# Side-chain changes in a nanobody modelled against a MaoC dehydratase

The target was a MaoC domain-containing protein dehydratase, or possibly one domain of it: MPPQDKRYFEDLVEGQTFDCGSVAVTKDEMLEFAERYDPQSIHLNEEAAGNSMFGDLIASGWLTCALTTRLLVEGYMNKNATLGGRGMDEIRWHKPVYAGSTLSVTVELVEKDSGRNPAFGHTKVKIVTTNEQGETVLTMYGLGLVEKRKASSE

The starting binder was a nanobody (VHH): ELQLVESGGGLVQAGGSLTVSCAASGFTLSSYPMHWSRQAPGKERELVATITRENNTRQADTVKGRFTISRDNAKNTLYLQMNSLKPEDTAMYYCARRDGNFFADYYWGQGTQVTVSG

Structure prediction before any mutation:
């Protein structure tokens, strides 16, 4: 891989925001995901979903998380010297996600902690997913590890 | 700002017909499933009809075959056509849109009164 301007831990500033782009939610993907991973009737069966409090087929909350994670990886994590993640905190599904929606992701670095390890530091990012109406459908906090720069001598 | 404004209610004789409408502003009506509910004096609010984003419709058993929900996306307006009206259909009629994932999370209009005499 060519050398790139990856962000190391020291390059990150609390309060920074990152636009991670958008993705369309298709009915086919909703059904495929739900059949495999979350086979509740409100995610699989249009008649059952229509009889539910939602009134229509809705995406699994875990599909919303998966789509959000793809955008997070492409728009934020892969642009850092990322070592990995330690988890997601406070996952909240605020509003239903319907077929044909467009989901957009923004990320805010809310906390960075150098810790004791000279190789990496800890990050906490707020991840917000919105629909095309500007409504928040998902929030969660990503807990990550980002490499520190080596000494300037290389 | 999100608003739902119902209109078209009134007094009608049993066996008659009436159409009520709901003008939506502040959001695109076709992007959400939409509902009509009603509340008669002293009773709980009752879901009457639902239209999905794909225009599939359902109606409560109490109004089956008599009420039809529809919408005009160009006018951003929801409709309920009520036929073969009975005195027990007397109620305040509300349109609603779901706001969130909790049971009480609807946006409601102020309602339009339908009164069926005879």
């Amino acid at each position: 891989m060519p050398p790139q301007d990856k962000r190391y831990f020291e390059d990150l500033v609390e309060g920074q925001t990152f636009d991670c782009g958008s993705v369309a939610v298709t009915k086919d993907e909703m059904l495929e995901f739900a059949e495999r991973y979350d086979p509740q009737s409100i995610h699989l069966n249009e008649e059952a979903a229509g009889n539910s409090m939602f009134g229509d087929l809705i995406a699994s909350g875990w599909l919303t998380c998966a789509l959000t994670t793809r955008l997070l990886v492409e728009g934020y994590m892969n642009k850092n010297a990322t070592l990995g993640g330690r988890g997601m905190d406070e996952i909240r599904w605020h509003k239903p996600v319907y077929a044909g929606s467009t989901l957009s992701v923004t990320v805010e670095l809310v906390e960075k902690d150098s810790g004791r390890n000279p190789a990496f530091g800890h990050t906490k990012v707020k991840i917000v997913t919105t629909n095309e109406q500007g409504e928040t459908v998902l929030t969660m906090y990503g807990l990550g590890l980002v490499e520190k720069r080596k000494a300037s001598s290389e | 700002e999100l608003q739902l404004v119902e209109s078209g209610g009134g007094l009608v004789q049993a066996g008659g017909s009436l159409t009520v409408s709901c003008a939506a502003s502040g959001f695109t009506l076709s992007s959400y499933p939409m509902h009509w509910s009603r509340q008669a004096p002293g009773k709980e609010r009752e879901l009457v009809a639902t239209i999905t984003r794909e225009n599939n419709t359902r109606q409560a058993d109490t109004v089956k075959g008599r009420f039809t929900i529809s919408r005009d996306n160009a006018k951003n307006t929801l409709y309920l056509q009520m036929n073969s009206l009975k005195p027990e259909d007397t109620a305040m009629y509300y349109c609603a849109r779901r706001d969130g994932n909790f049971f009480a999370d609807y946006y409601w209009g102020q309602g339009t009164q339908v009164t069926v005499s005879g």

The site comprised three stretches of the target. The first ran from a helix bearing E46, E47, G50 and N51 into the loop from S52 to D56. The second, mostly loop, extended from W93 to S101, and the third was an acidic loop carrying E132, Q133 and E135. Residues are numbered sequentially along each chain, without an antibody numbering scheme.

All structures and effects were derived from computation, and none was measured experimentally. Each variant was made from and compared with the working design, the best sequence up to that point. Initially this was the starting nanobody, which could not be placed reliably on the target.

## Y106I

Binder Y106 in CDR3, which had no assignable contacts, was changed to isoleucine. The change was computed to be unfavorable and was set aside. The binding mode remained uncertain, leaving no structural explanation.

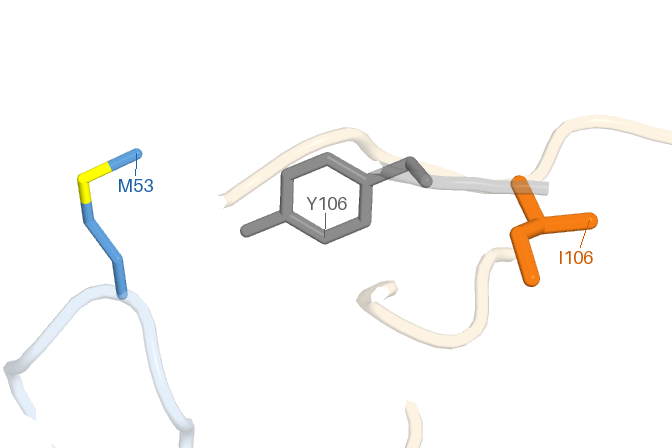
Y106I beside target M53, with the old side chain gray, the new one orange and target residues blue. These views use one predicted model apiece and draw its polar contacts as dashes; the text counts only contacts that most of the models share.

## T52N/R53Y

Two adjacent CDR2 residues with unknown partners, T52 and R53, became asparagine and tyrosine. The pair was predicted to weaken binding and was dropped. A positive charge was lost, but neither change could be blamed individually.

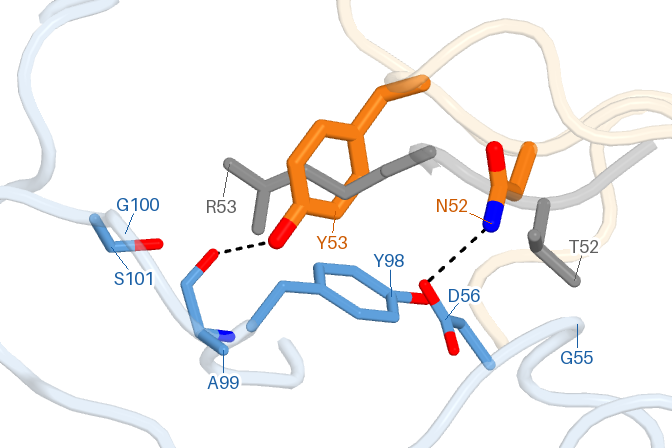
T52N/R53Y with target G55, D56 and Y98 to S101.

## Y32N/R97Y

This variant replaced the ring of Y32 in CDR1 with a small amide, and R97 in CDR3 with tyrosine. Neither original residue had defined contacts. The changes were predicted to destabilize the complex and were not kept. No dependable pose emerged to show why.

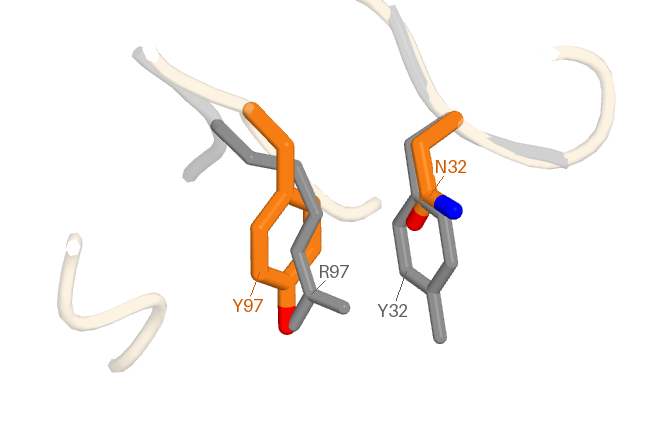
Y32N/R97Y, with the old binder laid onto the new pose and no target residue near enough to draw.

## Y32N/D99Q

Y32N was next paired with neutralization of D99 in CDR3, again without known contacts. The computed effect was roughly neutral, so the working design stayed as it was. Both changes may have mattered little, or they may have offset each other.

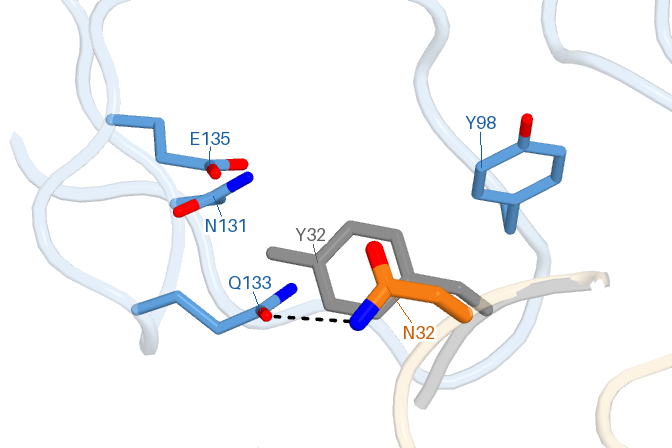
Y32N with target Y98, N131, Q133 and E135.

## Y32H/N101H

Histidine replaced both binder Y32 and the CDR3 residue N101, whose partners were undefined. This combination was computed to be unfavorable and was discarded. The modelled placement was too uncertain to suggest a cause.

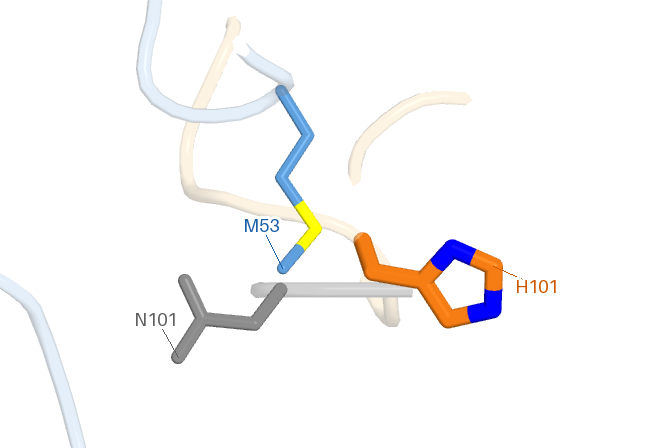
N101H near target M53, with the old binder laid onto the new pose.

## R53N

Binder R53, still without an identifiable partner, was shortened to a neutral asparagine. Weaker binding was predicted, and arginine was retained. Its charge or reach may have been useful, although no reliable structure supported this inference.

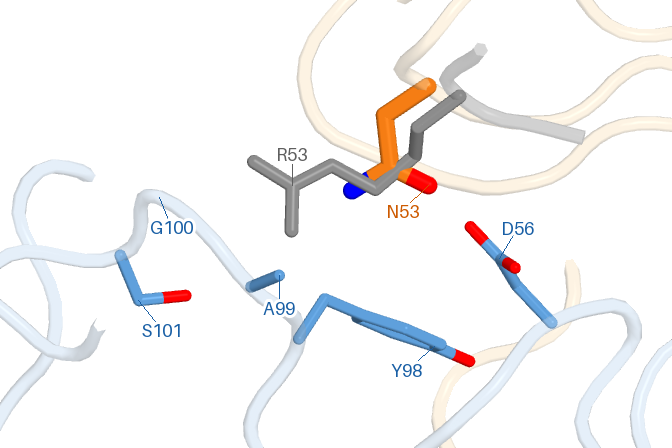
R53N with target D56 and Y98 to S101.

## N101D

Aspartate introduced a negative charge at binder N101, with little change in shape and no known contact at stake. The substitution was predicted to destabilize the complex and was rejected. Aspartate lacks the amide's hydrogen-bond donor, a possible cost that the unresolved pose could not confirm.

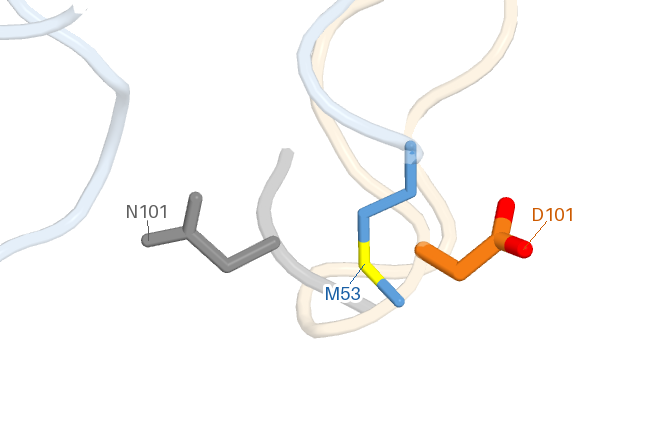
N101D near target M53, with the old binder superposed on the new pose.

## R53H

Binder R53, its contacts still unknown, was changed to the shorter, mostly uncharged histidine. The variant was computed to be unfavorable and was not pursued. Like the asparagine result, this was consistent with a preference for a long, positively charged side chain.

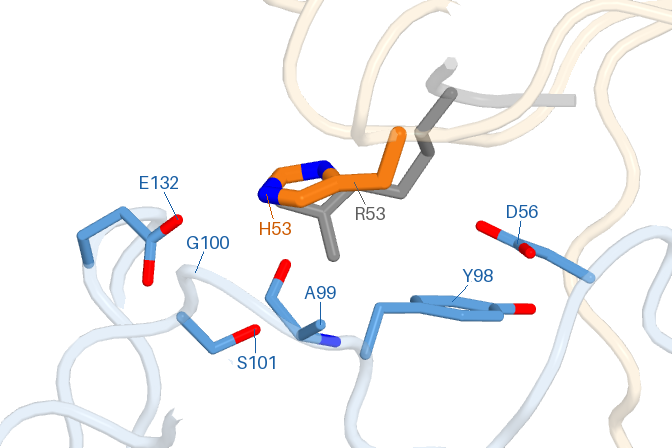
R53H with target D56, Y98 to S101 and E132.

## R58F/D99K

R58 in CDR2 became phenylalanine, and the charge of D99 in CDR3 was reversed. Neither had established contacts. Together the changes were predicted to strengthen binding greatly, and the variant became the working design.

The nanobody now adopted a well-defined pose. Its F58 lay against target E47, G50 and N51, while K99 formed a backbone hydrogen bond to target K95. A flat ring plausibly suited the helix surface left open by glycine. The lysine's bond did not require its side chain, however, and the two contributions could not be separated.

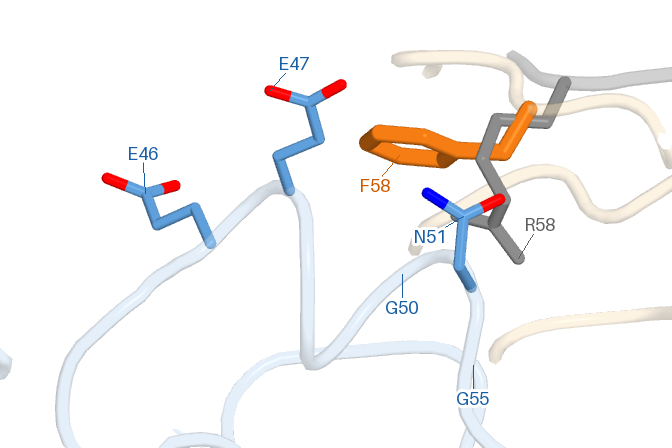
R58F with target E46, E47, G50, N51 and G55.

## F58Y/N101R

Binder F58, resting on the target helix, gained a hydroxyl, and N101 became arginine. N101 had hydrogen-bonded to the backbone of target W93 and K95, shared a main-chain bond with H94, and contacted K95 and P96. The pair was predicted to destabilize the complex severely and was abandoned. The defined pose was lost, perhaps because arginine could not reproduce the short amide's bonds, or because the hydroxyl fitted poorly against the helix.

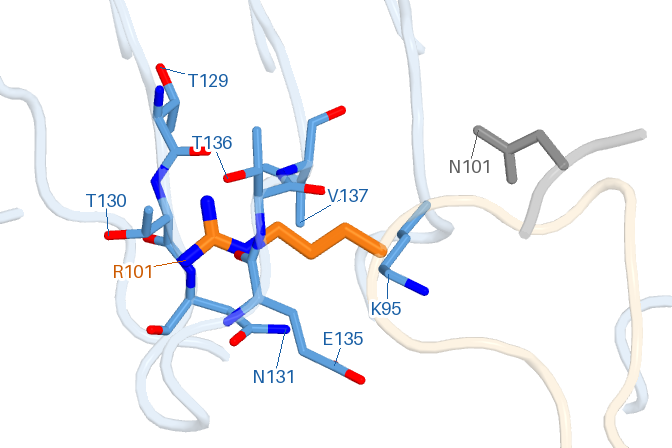
N101R laid onto the earlier pose, with target K95, T129 to N131 and E135 to V137.

## F103S

F103 in CDR3, which only grazed target M53, was changed to serine. This was computed to be highly unfavorable, and phenylalanine stayed. The variant had no reliable placement. So slight a contact did not explain the loss, and the ring may instead have supported the conformation of CDR3.

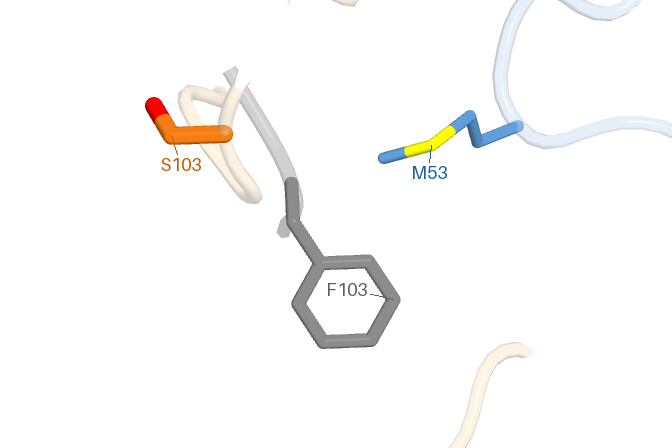
F103S beside target M53.

## K99W/F103W

Tryptophan replaced both binder K99, with its backbone bond to target K95, and F103, at the edge of target M53. The variant was predicted to weaken binding and was not adopted. W99 preserved the backbone bond and W103 packed against M53, so the contacts offered no clear cause. Added bulk or the lost charge may have been responsible.

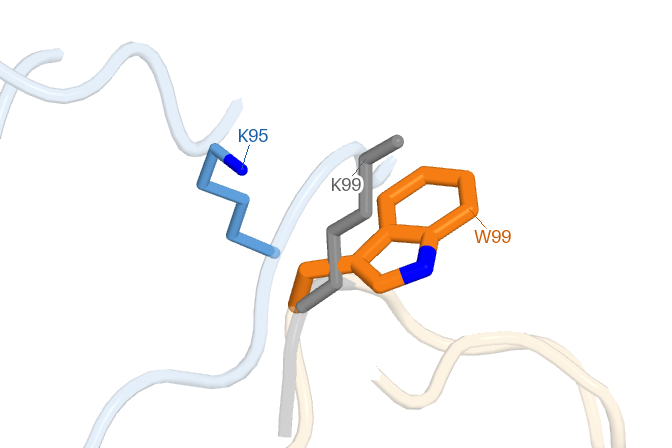
K99W beside target K95.

## R97Y

Binder R97, which formed a salt bridge with target E135 while lying near the like-charged K95, became tyrosine. A large weakening of binding was predicted, so arginine was kept. The pose became uncertain, suggesting that the salt bridge had outweighed any repulsion from K95.

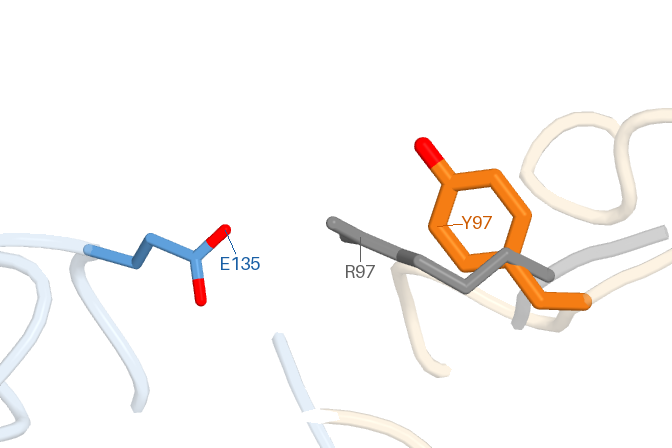
R97Y beside target E135.

## F102D

F102 in CDR3, which made no persistent contact with the target, was changed to aspartate. The change was computed to be favorable and was carried forward. D102 likewise had no stable partner, and binder N101 lost its packing against target P96, so the contacts did not account for the gain. A polar residue may simply have suited a position outside the interface.

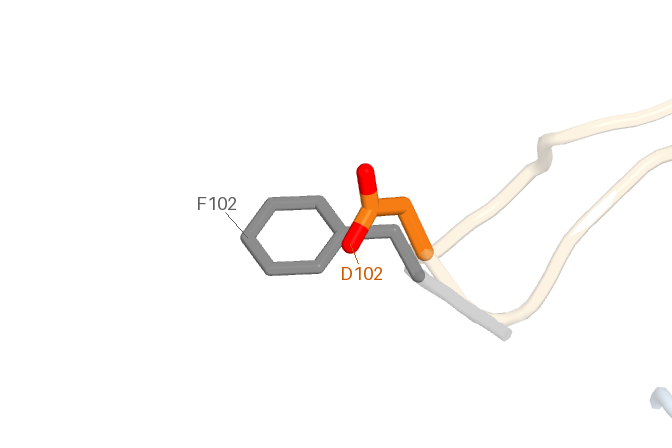
F102D, with no target residue near enough to draw.

## Y106I

In the working design, binder Y106 lay against target M53 and hydrogen-bonded to its backbone. Its replacement by isoleucine was predicted to stabilize the complex and was retained.

I106 still contacted M53. Binder H35 gained both packing on M53 and a hydrogen bond to its backbone, and binder S31 met target Q133. Meanwhile, binder P33 and R53 lost contacts with target D56, and binder E54 lost a salt bridge to target K27. The smaller side chain may have let the nanobody settle differently around M53. Because the same change was unfavorable in the starting sequence, its benefit apparently depended on the intervening changes.

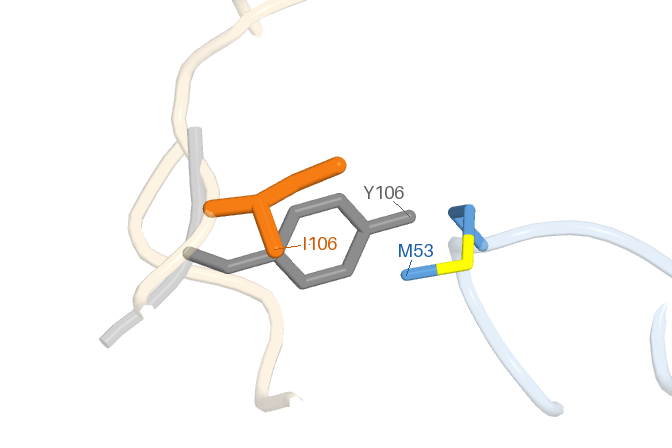
Y106I beside target M53.

## S31Y/I106R

S31 in CDR1, touching target Q133, was enlarged to tyrosine, and binder I106, against target M53, became arginine. Computation rated the pair strongly unfavorable, and it was discarded. No clear pose remained. Either a charge beside methionine or crowding near Q133 could have been responsible.

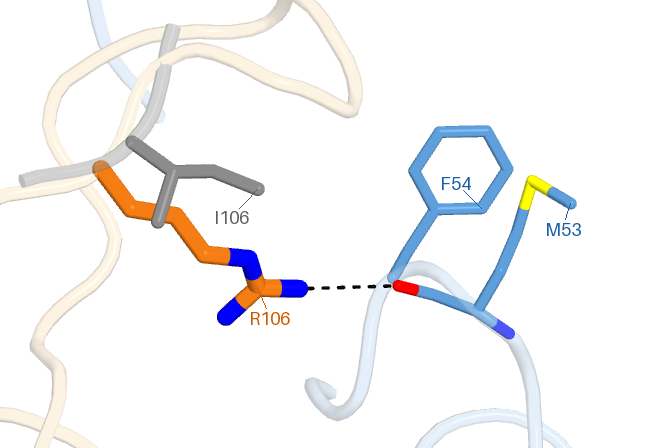
I106R with target M53 and F54.

## P33L/R53A

Leucine replaced P33 in CDR1, which rested on target G55 and Y98, and alanine replaced binder R53, which formed a salt bridge with target E132. These changes were predicted to weaken binding sharply and were not kept. The nanobody could no longer be positioned with confidence. Losing the charge pair would fit the earlier R53 variants, although removing the rigid proline may also have disturbed CDR1.

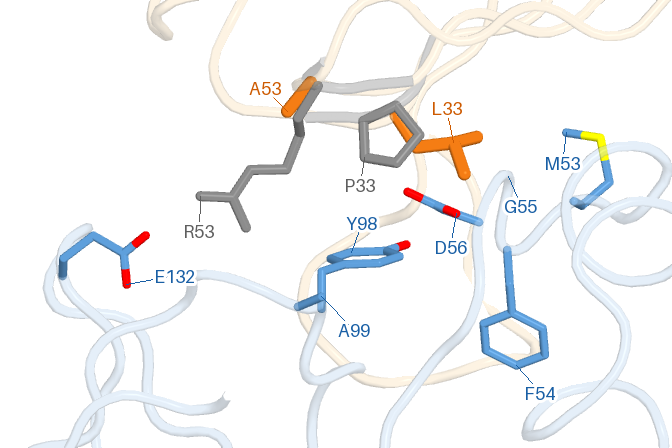
P33L/R53A laid onto the earlier pose, with target M53 to D56, Y98, A99 and E132.

## The final design and the preferences of the site

The best design overall carried R58F/D99K/F102D/Y106I: ELQLVESGGGLVQAGGSLTVSCAASGFTLSSYPMHWSRQAPGKERELVATITRENNTFQADTVKGRFTISRDNAKNTLYLQMNSLKPEDTAMYYCARRKGNDFADIYWGQGTQVTVSG

It was computed to be far more favorable than the start, with a confidently modelled interface.

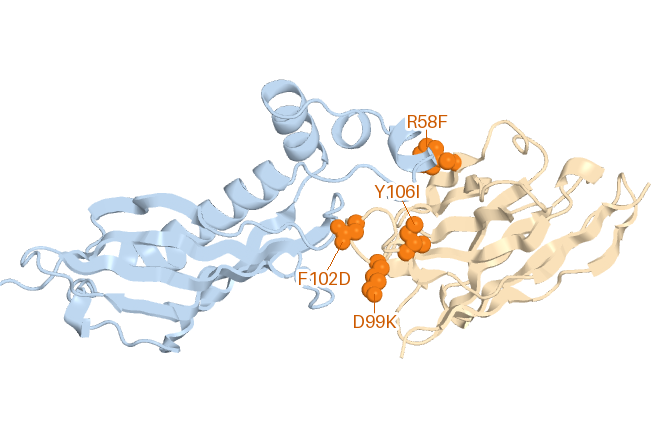
The final complex, with the target pale blue, the binder pale orange and side chains differing from the start as orange spheres.

The predictions favored a largely hydrophobic enclosure for target M53, formed by binder L47, I106 and W108, with H35 and R98 hydrogen-bonding to its backbone. The preferred design also placed phenylalanine at binder position 58 against the target helix and proline at 33 against target G55 and Y98, although neither was tested alone.

Among polar positions, the models favored arginines at binder 53 and 97, facing target E132 and E135, with binder Y32 also bonding to E135. A short, neutral amide at binder 101 suited the target backbone around W93 and H94. Nearby in CDR3, aspartate was preferred to phenylalanine at 102, and phenylalanine to serine at 103.

The predictions argued against removing either arginine or introducing a charge at 101. On the weaker evidence of paired changes, they also disfavored tryptophans at 99 and 103, and a bulky residue at 31 combined with a positive charge at 106, beside target M53.